A tyrosine lies in the middle of the surface we are looking at, with an isoleucine and a methionine nearby and a run of acidic side chains to one side. It belongs to our target, a response regulator receiver domain protein from Bacteriovoracales.

Here is the target: MHKILYVDDSEINLEYFGEMFSEDFEVELVQNPIGALGVLAEKNFDAVILDIHMPLCDGFELYKRIRERNLAGQCPVLFFTSDNTEKTTLKGLKAGADDYLLRSMSQEELFLRISNRIKKYKAFSQDILKIGNIKINKKDMQAYLNKERINLTSTEFKLLLGLAANQGKIVSRDDISSFVWGEGSNVQVGTLNTHIANLRSKLDGFSHKITSLKGRGFILKELPADSFGISQ

And here is the starting design, an 84-residue minibinder: SIIAYFQNRIRAFQRNPGDPALYAQTLQGLYQKLLALKRAVADSGDDDENAAERRELARQIEALLRLFIRLAREYRERRERARQ

The two are predicted to dock like this:
């Protein structure tokens, strides 16, 4: 059952939504925008639904704050509105909303729109792997450090991907060789070490370090925040 | 009156709720119409000679909205029983 955060300043709207959808979703209800930011900082959701017309901090302003703080980055954010005028729609599209939900939609249509957007967003997120200040696009086979593309060979990309997918876990030399060159490859230890060294040299300013563990393999570990610039 | 319209629709609905899909569709449609009425009453302004009538209408609308919460809870409970 997908977990949904619904933010609306109307106690009645919150209670109504909770009763109508609690058999379809795990619903958390929040009455004020400031509380919503706190909840998003502590919990993960499959989708966030925002009422547009809230006093003090309308849904568009709350959406902006969510994105600026990198909250809800792995789930869609949807606006819930009674107002389907072109002006409101254009404002939401300019704000970058993932979809609109109209209160006039049937419960079945609301359920399907929410569910399908979650599914699409999860499929897209599976193509993107984020590790600290690196973003890896598996579909394009490209990696970015601080939004700048890293010029990696195919071997270096596969090494980075294999270590990043196993962040914080020791990856044996055999396992990473199999991932990169295929099962049963007889890649010499010196060849793997050379590719690791070349990869390291291209990761200046990365928030993590590739650490070699003698006799055990490699691990990608997060560096203390104050050491990012030292690895240049 | 417009309040009597909603009251009559709710009473008919409670007597013959139908299948869950029709129940949810009817409830959602009436709820949205009642929210639209609430907004229209709020947008009428405060300078009108009918301010007392508008406050009374707003109070009646609020009472109906809280009834819709109970109707929504009944819908949820009926779905829970149908799943068991």
């Amino acid at each position: 059952m997908h977990k949904i955060l619904y933010v609306d300043d109307s106690e009645i709207n919150l209670e109504y939504f909770g009763e109508m959808f609690s058999e379809d979703f795990e619903v958390e209800l929040v009455q004020n925008p400031i509380g919503a930011l706190g909840v998003l900082a502590e919990k993960n959701f499959d989708a966030v639904i925002l009422d547009i017309h809230m006093p003090l901090c309308d849904g568009f302003e709350l959406y902006k704050r969510i994105r600026e703080r990198n909250l809800a980055g792995q789930c869609p954010v949807l606006f819930f509105t009674s107002d389907n005028t072109e002006k409101t729609t254009l404002k939401g599209l300019k704000a970058g909303a993932d979809d609109y939900l109209l209160r006039s939609m049937s419960q079945e249509e609301l359920f399907l729109r929410i569910s399908n957007r979650i599914k699409k967003y999860k499929a897209f997120s599976q193509d993107i792997l984020k590790i600290g200040n690196i973003k890896i696009n598996k579909k394009d086979m490209q990696a970015y450090l601080n939004k700048e593309r890293i010029n990696l060979t195919s071997t270096e990309f596969k090494l980075l991907l294999g270590l990043a997918a196993n962040q914080g876990k020791i990856v044996s030399r055999d396992d990473i060789s199999s991932f990169v060159w295929g099962e049963g490859s007889n890649v010499q230890v010196g060849t793997l070490n050379t590719h690791i060294a070349n990869l390291r040299s291209k990761l200046d300013g990365f928030s993590h370090k590739i650490t070699s563990l003698k006799g055990r393999g490699f691990i990608l570990k997060e560096l203390p925040a104050d050491s990012f610039g030292i690895s240049q | 009156s417009i309040i009597a319209y909603f009251q009559n629709r709710i009473r008919a609905f409670q007597r013959n709720p139908g299948d869950p899909a029709l129940y949810a569709q009817t409830l959602q449609g009436l709820y949205q119409k009642l929210l639209a009425l609430k907004r229209a009453v709020a947008d009428s302004g405060d300078d009108d000679e009918n301010a007392a009538e508008r406050r009374e209408l707003a109070r009646q609308i609020e009472a109906l909205l809280r009834l819709f919460i109970r109707l929504a809870r009944e819908y949820r409970e009926r779905r829970e029983r149908a799943r068991q």

That tyrosine is the target's Y16, and the binder faces it with its second and third helices. Each candidate makes changes to the best binder so far, which we'll call the working design. All the structures and binding effects here are computed, and none is an experimental measurement.

## Candidate 1

We begin with Q to V at position 28, Q to N at 32 and R to H at 39. Q28 hydrogen-bonds to the target's Y16 and R103 backbone, Q32 rests against target R103 and S104, and R39 hydrogen-bonds to target S82. Per the model, these changes lower affinity sharply.

N32 picks up the backbone bond, but V28 and H39 only graze the target. The lost polar contacts may be responsible.

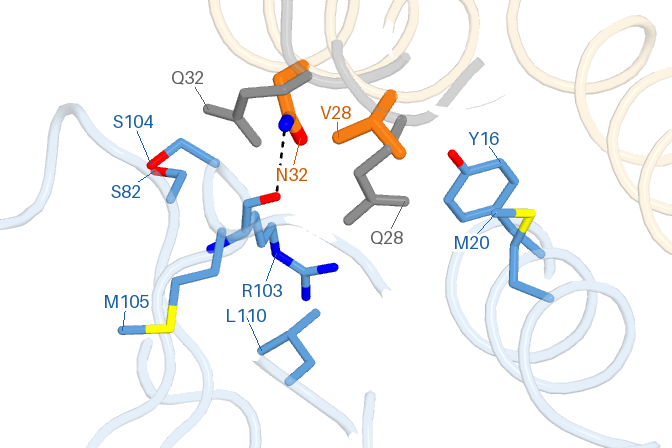
Q to V at 28 and Q to N at 32 near target Y16, R103 and S104, with old side chains gray, new ones orange and target residues blue. Throughout, dashed lines are the polar contacts of just the one model drawn; the text follows the consensus of the predictions, so the two can differ.

## Candidate 2

Next come Y to A at position 31, L to I at 65 and R to Y at 73. On the target, Y31 hydrogen-bonds to N13 and leans on Y16, L65 touches I12, and R73 forms a salt bridge with E19. When evaluated, the set badly hurts predicted binding.

The model cannot place this binder reliably. Removing both a packed ring and a charge pair is a plausible cause.

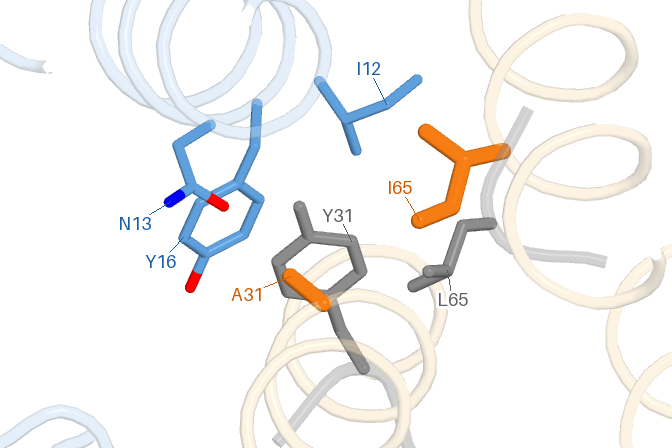
Y to A at 31 and L to I at 65, with target I12, N13 and Y16.

## Candidate 3

Take L to A at position 27, R to K at 39 and R to I at 76. L27 covers target Y16 and M20, R39 bonds to target S82, and R76 pairs with target E19 beside E23. Predicted binding: far below the working design.

No dependable arrangement emerges, so we can only suspect lost hydrophobic cover and charge pairing.

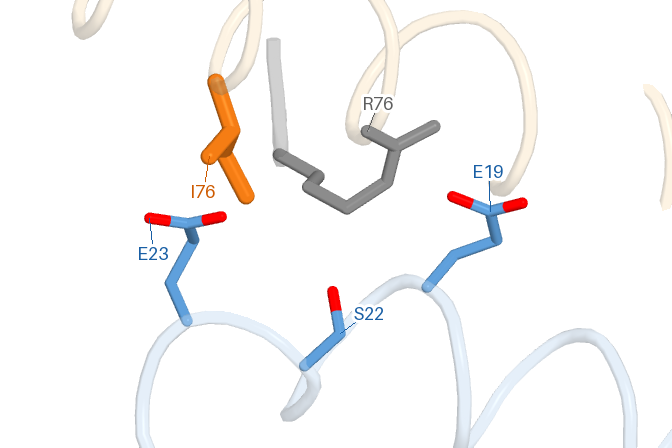
R to I at 76, laid onto the earlier pose, with target E19, S22 and E23.

## Candidate 4

Now we change N to E at position 8, A to N at 24 and Q to F at 28. N8 has no lasting contact, A24 sits against target Q107, and Q28 bonds to target Y16 and R103. The binder's modelled grip loosens greatly.

Its placement is uncertain. Perhaps the larger side chains at 24 and 28 crowd the interface.

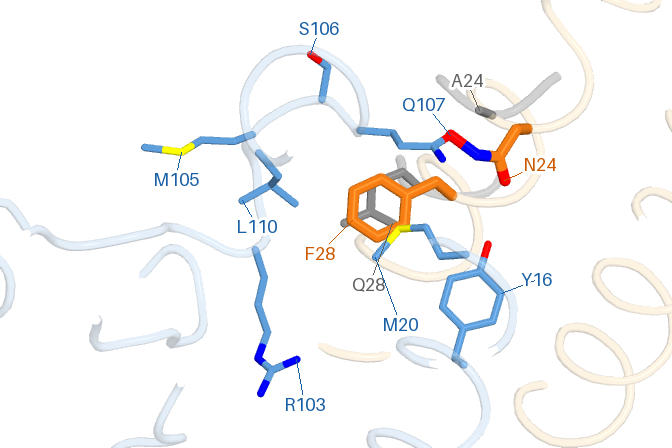
Q to F at 28 and A to N at 24, with target Y16, R103 and Q107.

## Candidate 5

Consider R to E at position 39, R to E at 76 and E to Y at 80. The arginines engage target S82 and E19, respectively, while E80 lies near the like-charged target E23. Against the working design, this candidate ranks lower for predicted binding.

E39 and Y80 find no stable partner, and E76 faces target E19 and E23, which probably repel it.

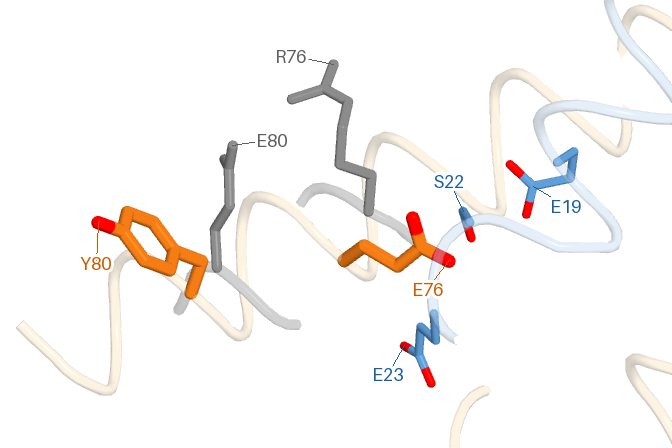
R to E at 76 and E to Y at 80 near target E19 and E23, with the old binder laid onto the new pose.

## Candidate 6

This one has L to M at position 27 and Q to D at 32. L27 contacts target Y16 and M20, and Q32 contacts target R103 and S104. Here's what the pair does: it leaves predicted affinity about the same, and we don't carry it forward.

M27 still meets target M20, and D32 hydrogen-bonds to target S82. New contacts may offset the hydrogen bonds that binder Q28 and Y75 lose.

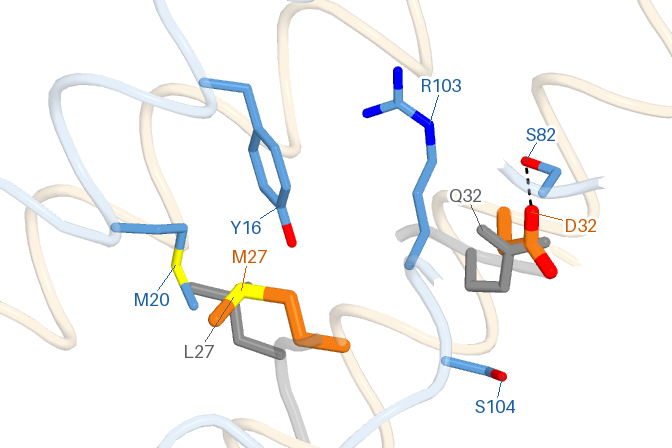
Q to D at 32 and L to M at 27, with target Y16, M20, S82 and R103.

## Candidate 7

We turn to L to F at position 27, R to L at 66 and F to V at 68. L27 and F68 both lie against target Y16, and R66 against target I12. The model expects a large drop in affinity.

L66 keeps its predecessor's contact, but F27 merely brushes the tyrosine and V68 loses touch. Poorer packing around that ring may explain the drop.

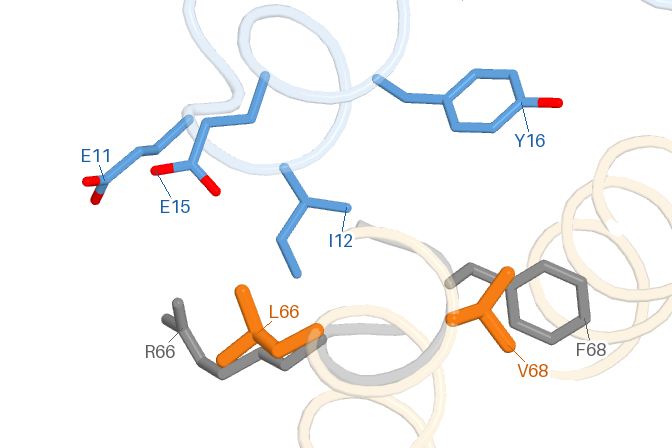
R to L at 66 and F to V at 68, with target I12 and Y16.

## Candidate 8

Try Y to I at position 31, Y to Q at 75 and E to H at 80. On the target, Y31 engages N13 and Y16, Y75 engages M20 and Q107, and E80 borders E23. Computed binding suffers severely.

There is no trustworthy complex to inspect, though isoleucine cannot supply the side-chain hydrogen bond that Y31 makes.

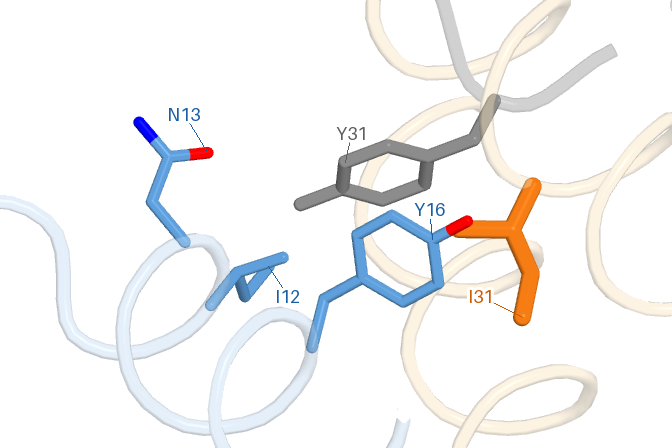
Y to I at 31, with target I12, N13 and Y16.

## Candidate 9

Here we have Q to W at position 28 and K to R at 38. Q28 bonds to target Y16 and R103, while K38 has no regular partner. Modelled binding: steeply down.

The model settles on no clear placement. Tryptophan may simply be too bulky here.

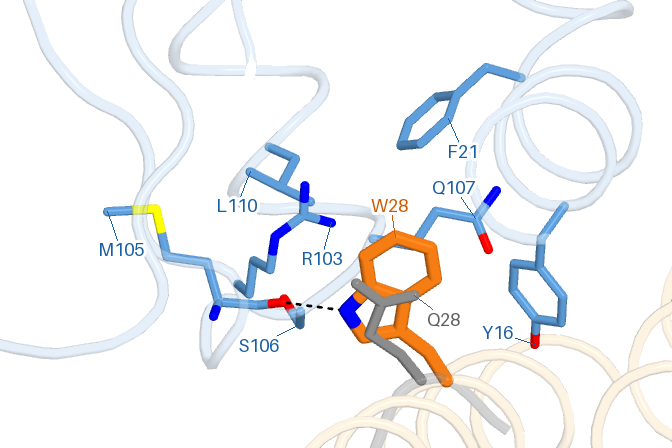
Q to W at 28, with target Y16, R103, M105 and Q107.

## Candidate 10

Suppose we change A to S at position 24, L to R at 27 and R to D at 76. On the target, A24 meets Q107, L27 meets Y16 and M20, and R76 pairs with E19. The predicted grip becomes far weaker.

The geometry is unresolved, but a charge on a hydrophobic patch and an acid among acids are both likely liabilities.

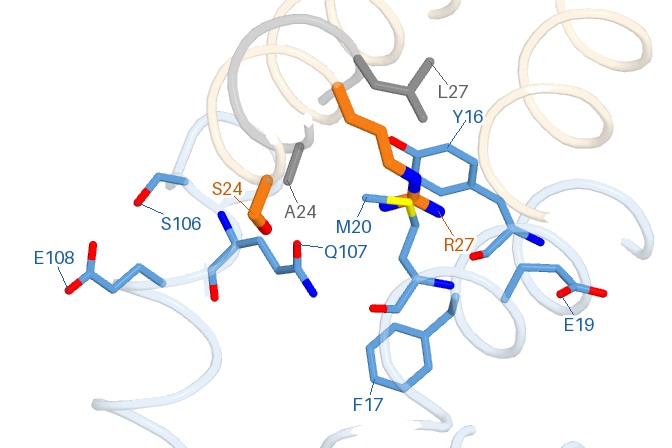
L to R at 27 and A to S at 24, laid onto the earlier pose, with target Y16, M20 and Q107.

## Candidate 11

Now take Q to N at position 28, E to R at 80 and R to Q at 83. Q28 bonds to target Y16 and R103. E80 sits close to target E23, with which R83 forms a salt bridge. This candidate ranks higher for predicted binding and becomes the working design.

The shorter N28 keeps both partners and adds a hydrogen bond from its own backbone to target Y16. R80 takes over the salt bridge as Q83 lets go. Relieving charge repulsion probably helps, though we cannot credit any one change.

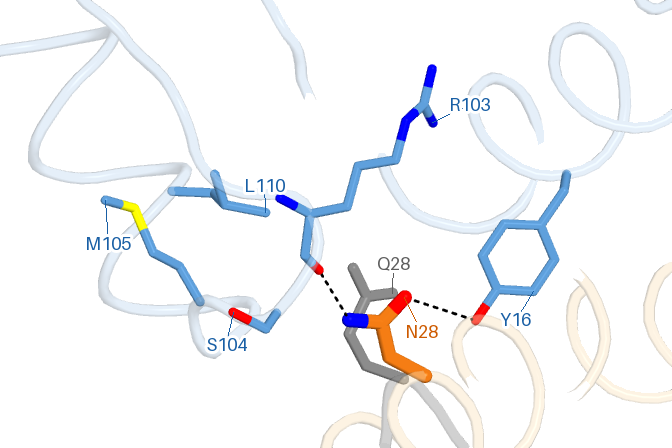
Q to N at 28, with target Y16 and R103.

## Candidate 12

Next are R to S at position 39, Y to F at 75 and R to K at 79. R39 bonds to target S82, Y75 rests on target M20, and R79 pairs with target D24. Per the model, affinity falls a long way.

Without a credible complex, contacts can't tell us why, even though the changes at 75 and 79 look conservative.

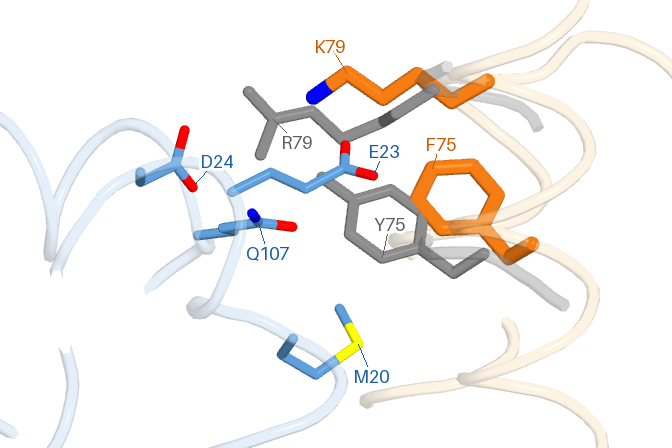
R to K at 79 and Y to F at 75, with target M20, E23 and D24.

## Candidate 13

Consider P to L at position 20 and L to F at 65. Binder P20 makes no sustained contact, and L65 touches target I12. On evaluation, the pair helps predicted binding, so both join the working design.

F65 stays on target I12, and L20 still has no steady partner. Binder N28 gains a hydrogen bond to target Q107, and R76 a salt bridge to target E23. The ring may fit more snugly, or replacing proline may steady the second helix.

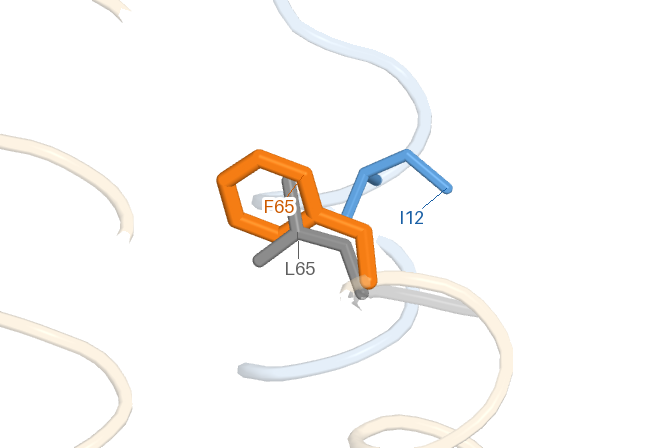
L to F at 65, with target I12.

## Candidate 14

We move to R to L at position 39 and R to H at 79. R39 now lies against target H53, while R79 runs along target E23 to pair with D24. Predicted binding: down by a wide margin.

Neither replacement holds a contact. Histidine, shorter and mostly neutral, is probably a poor partner for those acids.

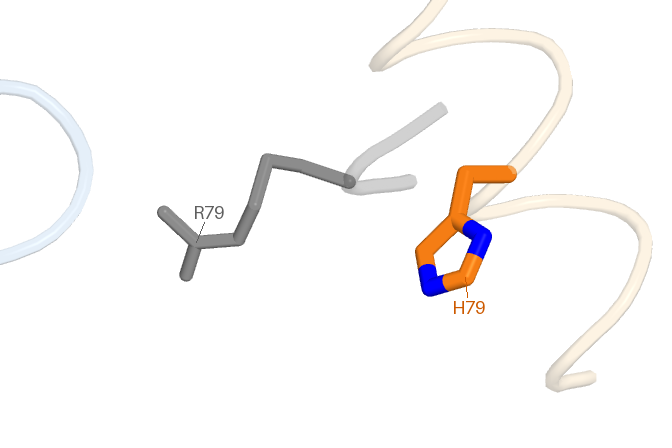
R to H at 79, with the old binder laid onto the new pose and no target residue near enough to draw.

## Candidate 15

We change R to Y at position 76 and R to P at 80. R76 bridges target E19 and E23, and R80 now simply rests against the latter. The computed grip slackens drastically.

The binder shifts, and both new residues are disengaged. Lost salt bridges likely matter, and proline may distort the helix.

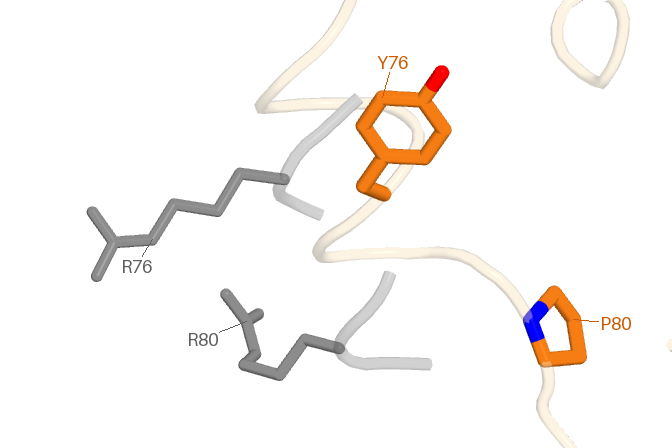
R to Y at 76 and R to P at 80, with the old binder laid onto the new pose and no target residue in drawing range.

## Candidate 16

Try I to F at position 69 and R to K at 76. I69 nestles among target I12, E15 and Y16, while R76 spans target E19 and E23. The candidate ranks far below the working design for predicted binding.

F69 meets target E15 and E19 instead. K76 keeps target E19 and bonds to S22, but loses E23. Positive charge alone may not suffice, although the bulky ring could equally be at fault.

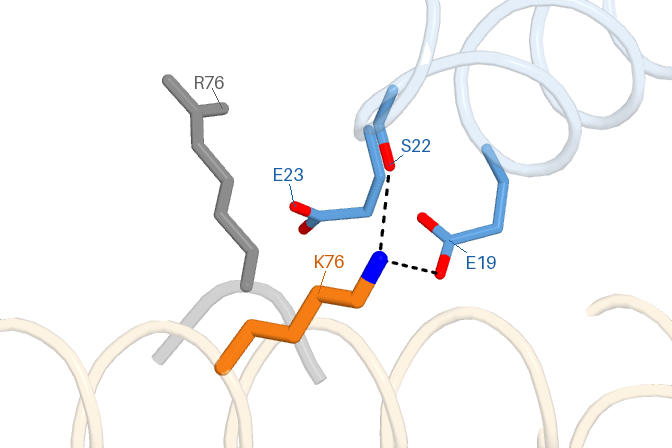
R to K at 76 near target E19, S22 and E23, with the old binder laid onto the new pose.

## Candidate 17

Take F to V at position 68 and R to N at 76. F68 now only skims target Y16, and R76 pairs with target E19 and E23. Here's what these changes do: they lower predicted affinity.

V68 does contact the tyrosine, and N76 hydrogen-bonds to the target backbone at E19 and M20. That seems not to repay the lost salt bridges, or the bonds lost between binder N28 and target Y16.

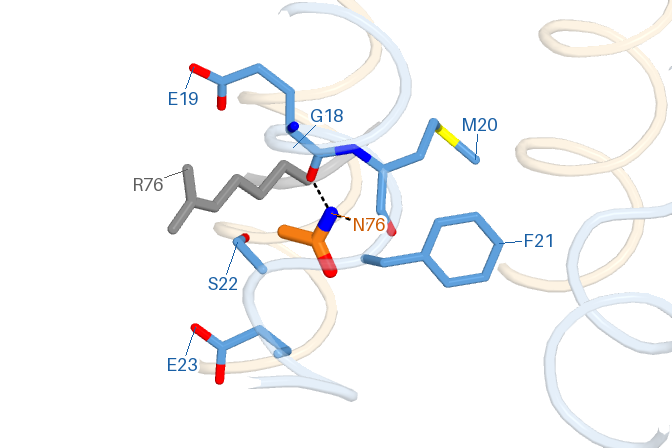
R to N at 76, with target E19, M20 and E23.

## What this target wants

The best design overall combines candidates 11 and 13: SIIAYFQNRIRAFQRNPGDLALYAQTLNGLYQKLLALKRAVADSGDDDENAAERRELARQIEALFRLFIRLAREYRERRRRAQQ

It carries L20, N28, F65, R80 and Q83, and it is predicted to bind better than the start, with a confidently modelled interface.

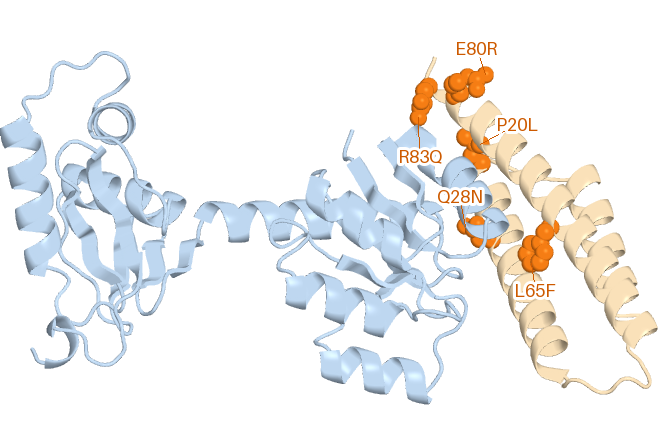
The whole final complex, with the target pale blue, the binder pale orange and side chains that differ from the start as orange spheres.

Around the target's I12, Y16 and M20, the predictions favor fitted hydrophobic packing from binder L27, Y31, F65, I69, A72 and Y75, with Y31 also hydrogen-bonding to target N13. At position 28 they favor a small amide that can bond to target Y16 and Q107.

Facing the target's acidic E15, E19, E23 and D24, they favor long, positive side chains: arginines at 73, 76, 79 and 80. Every candidate that replaces binder R76 or R79 fares worse, as does every one that replaces R39, over by the target's loops.

They argue against bulky rings at 28, a charge at 27, acids opposite the acidic patch and proline within the third helix. Since the changes always arrive in groups, each of these preferences remains an inference.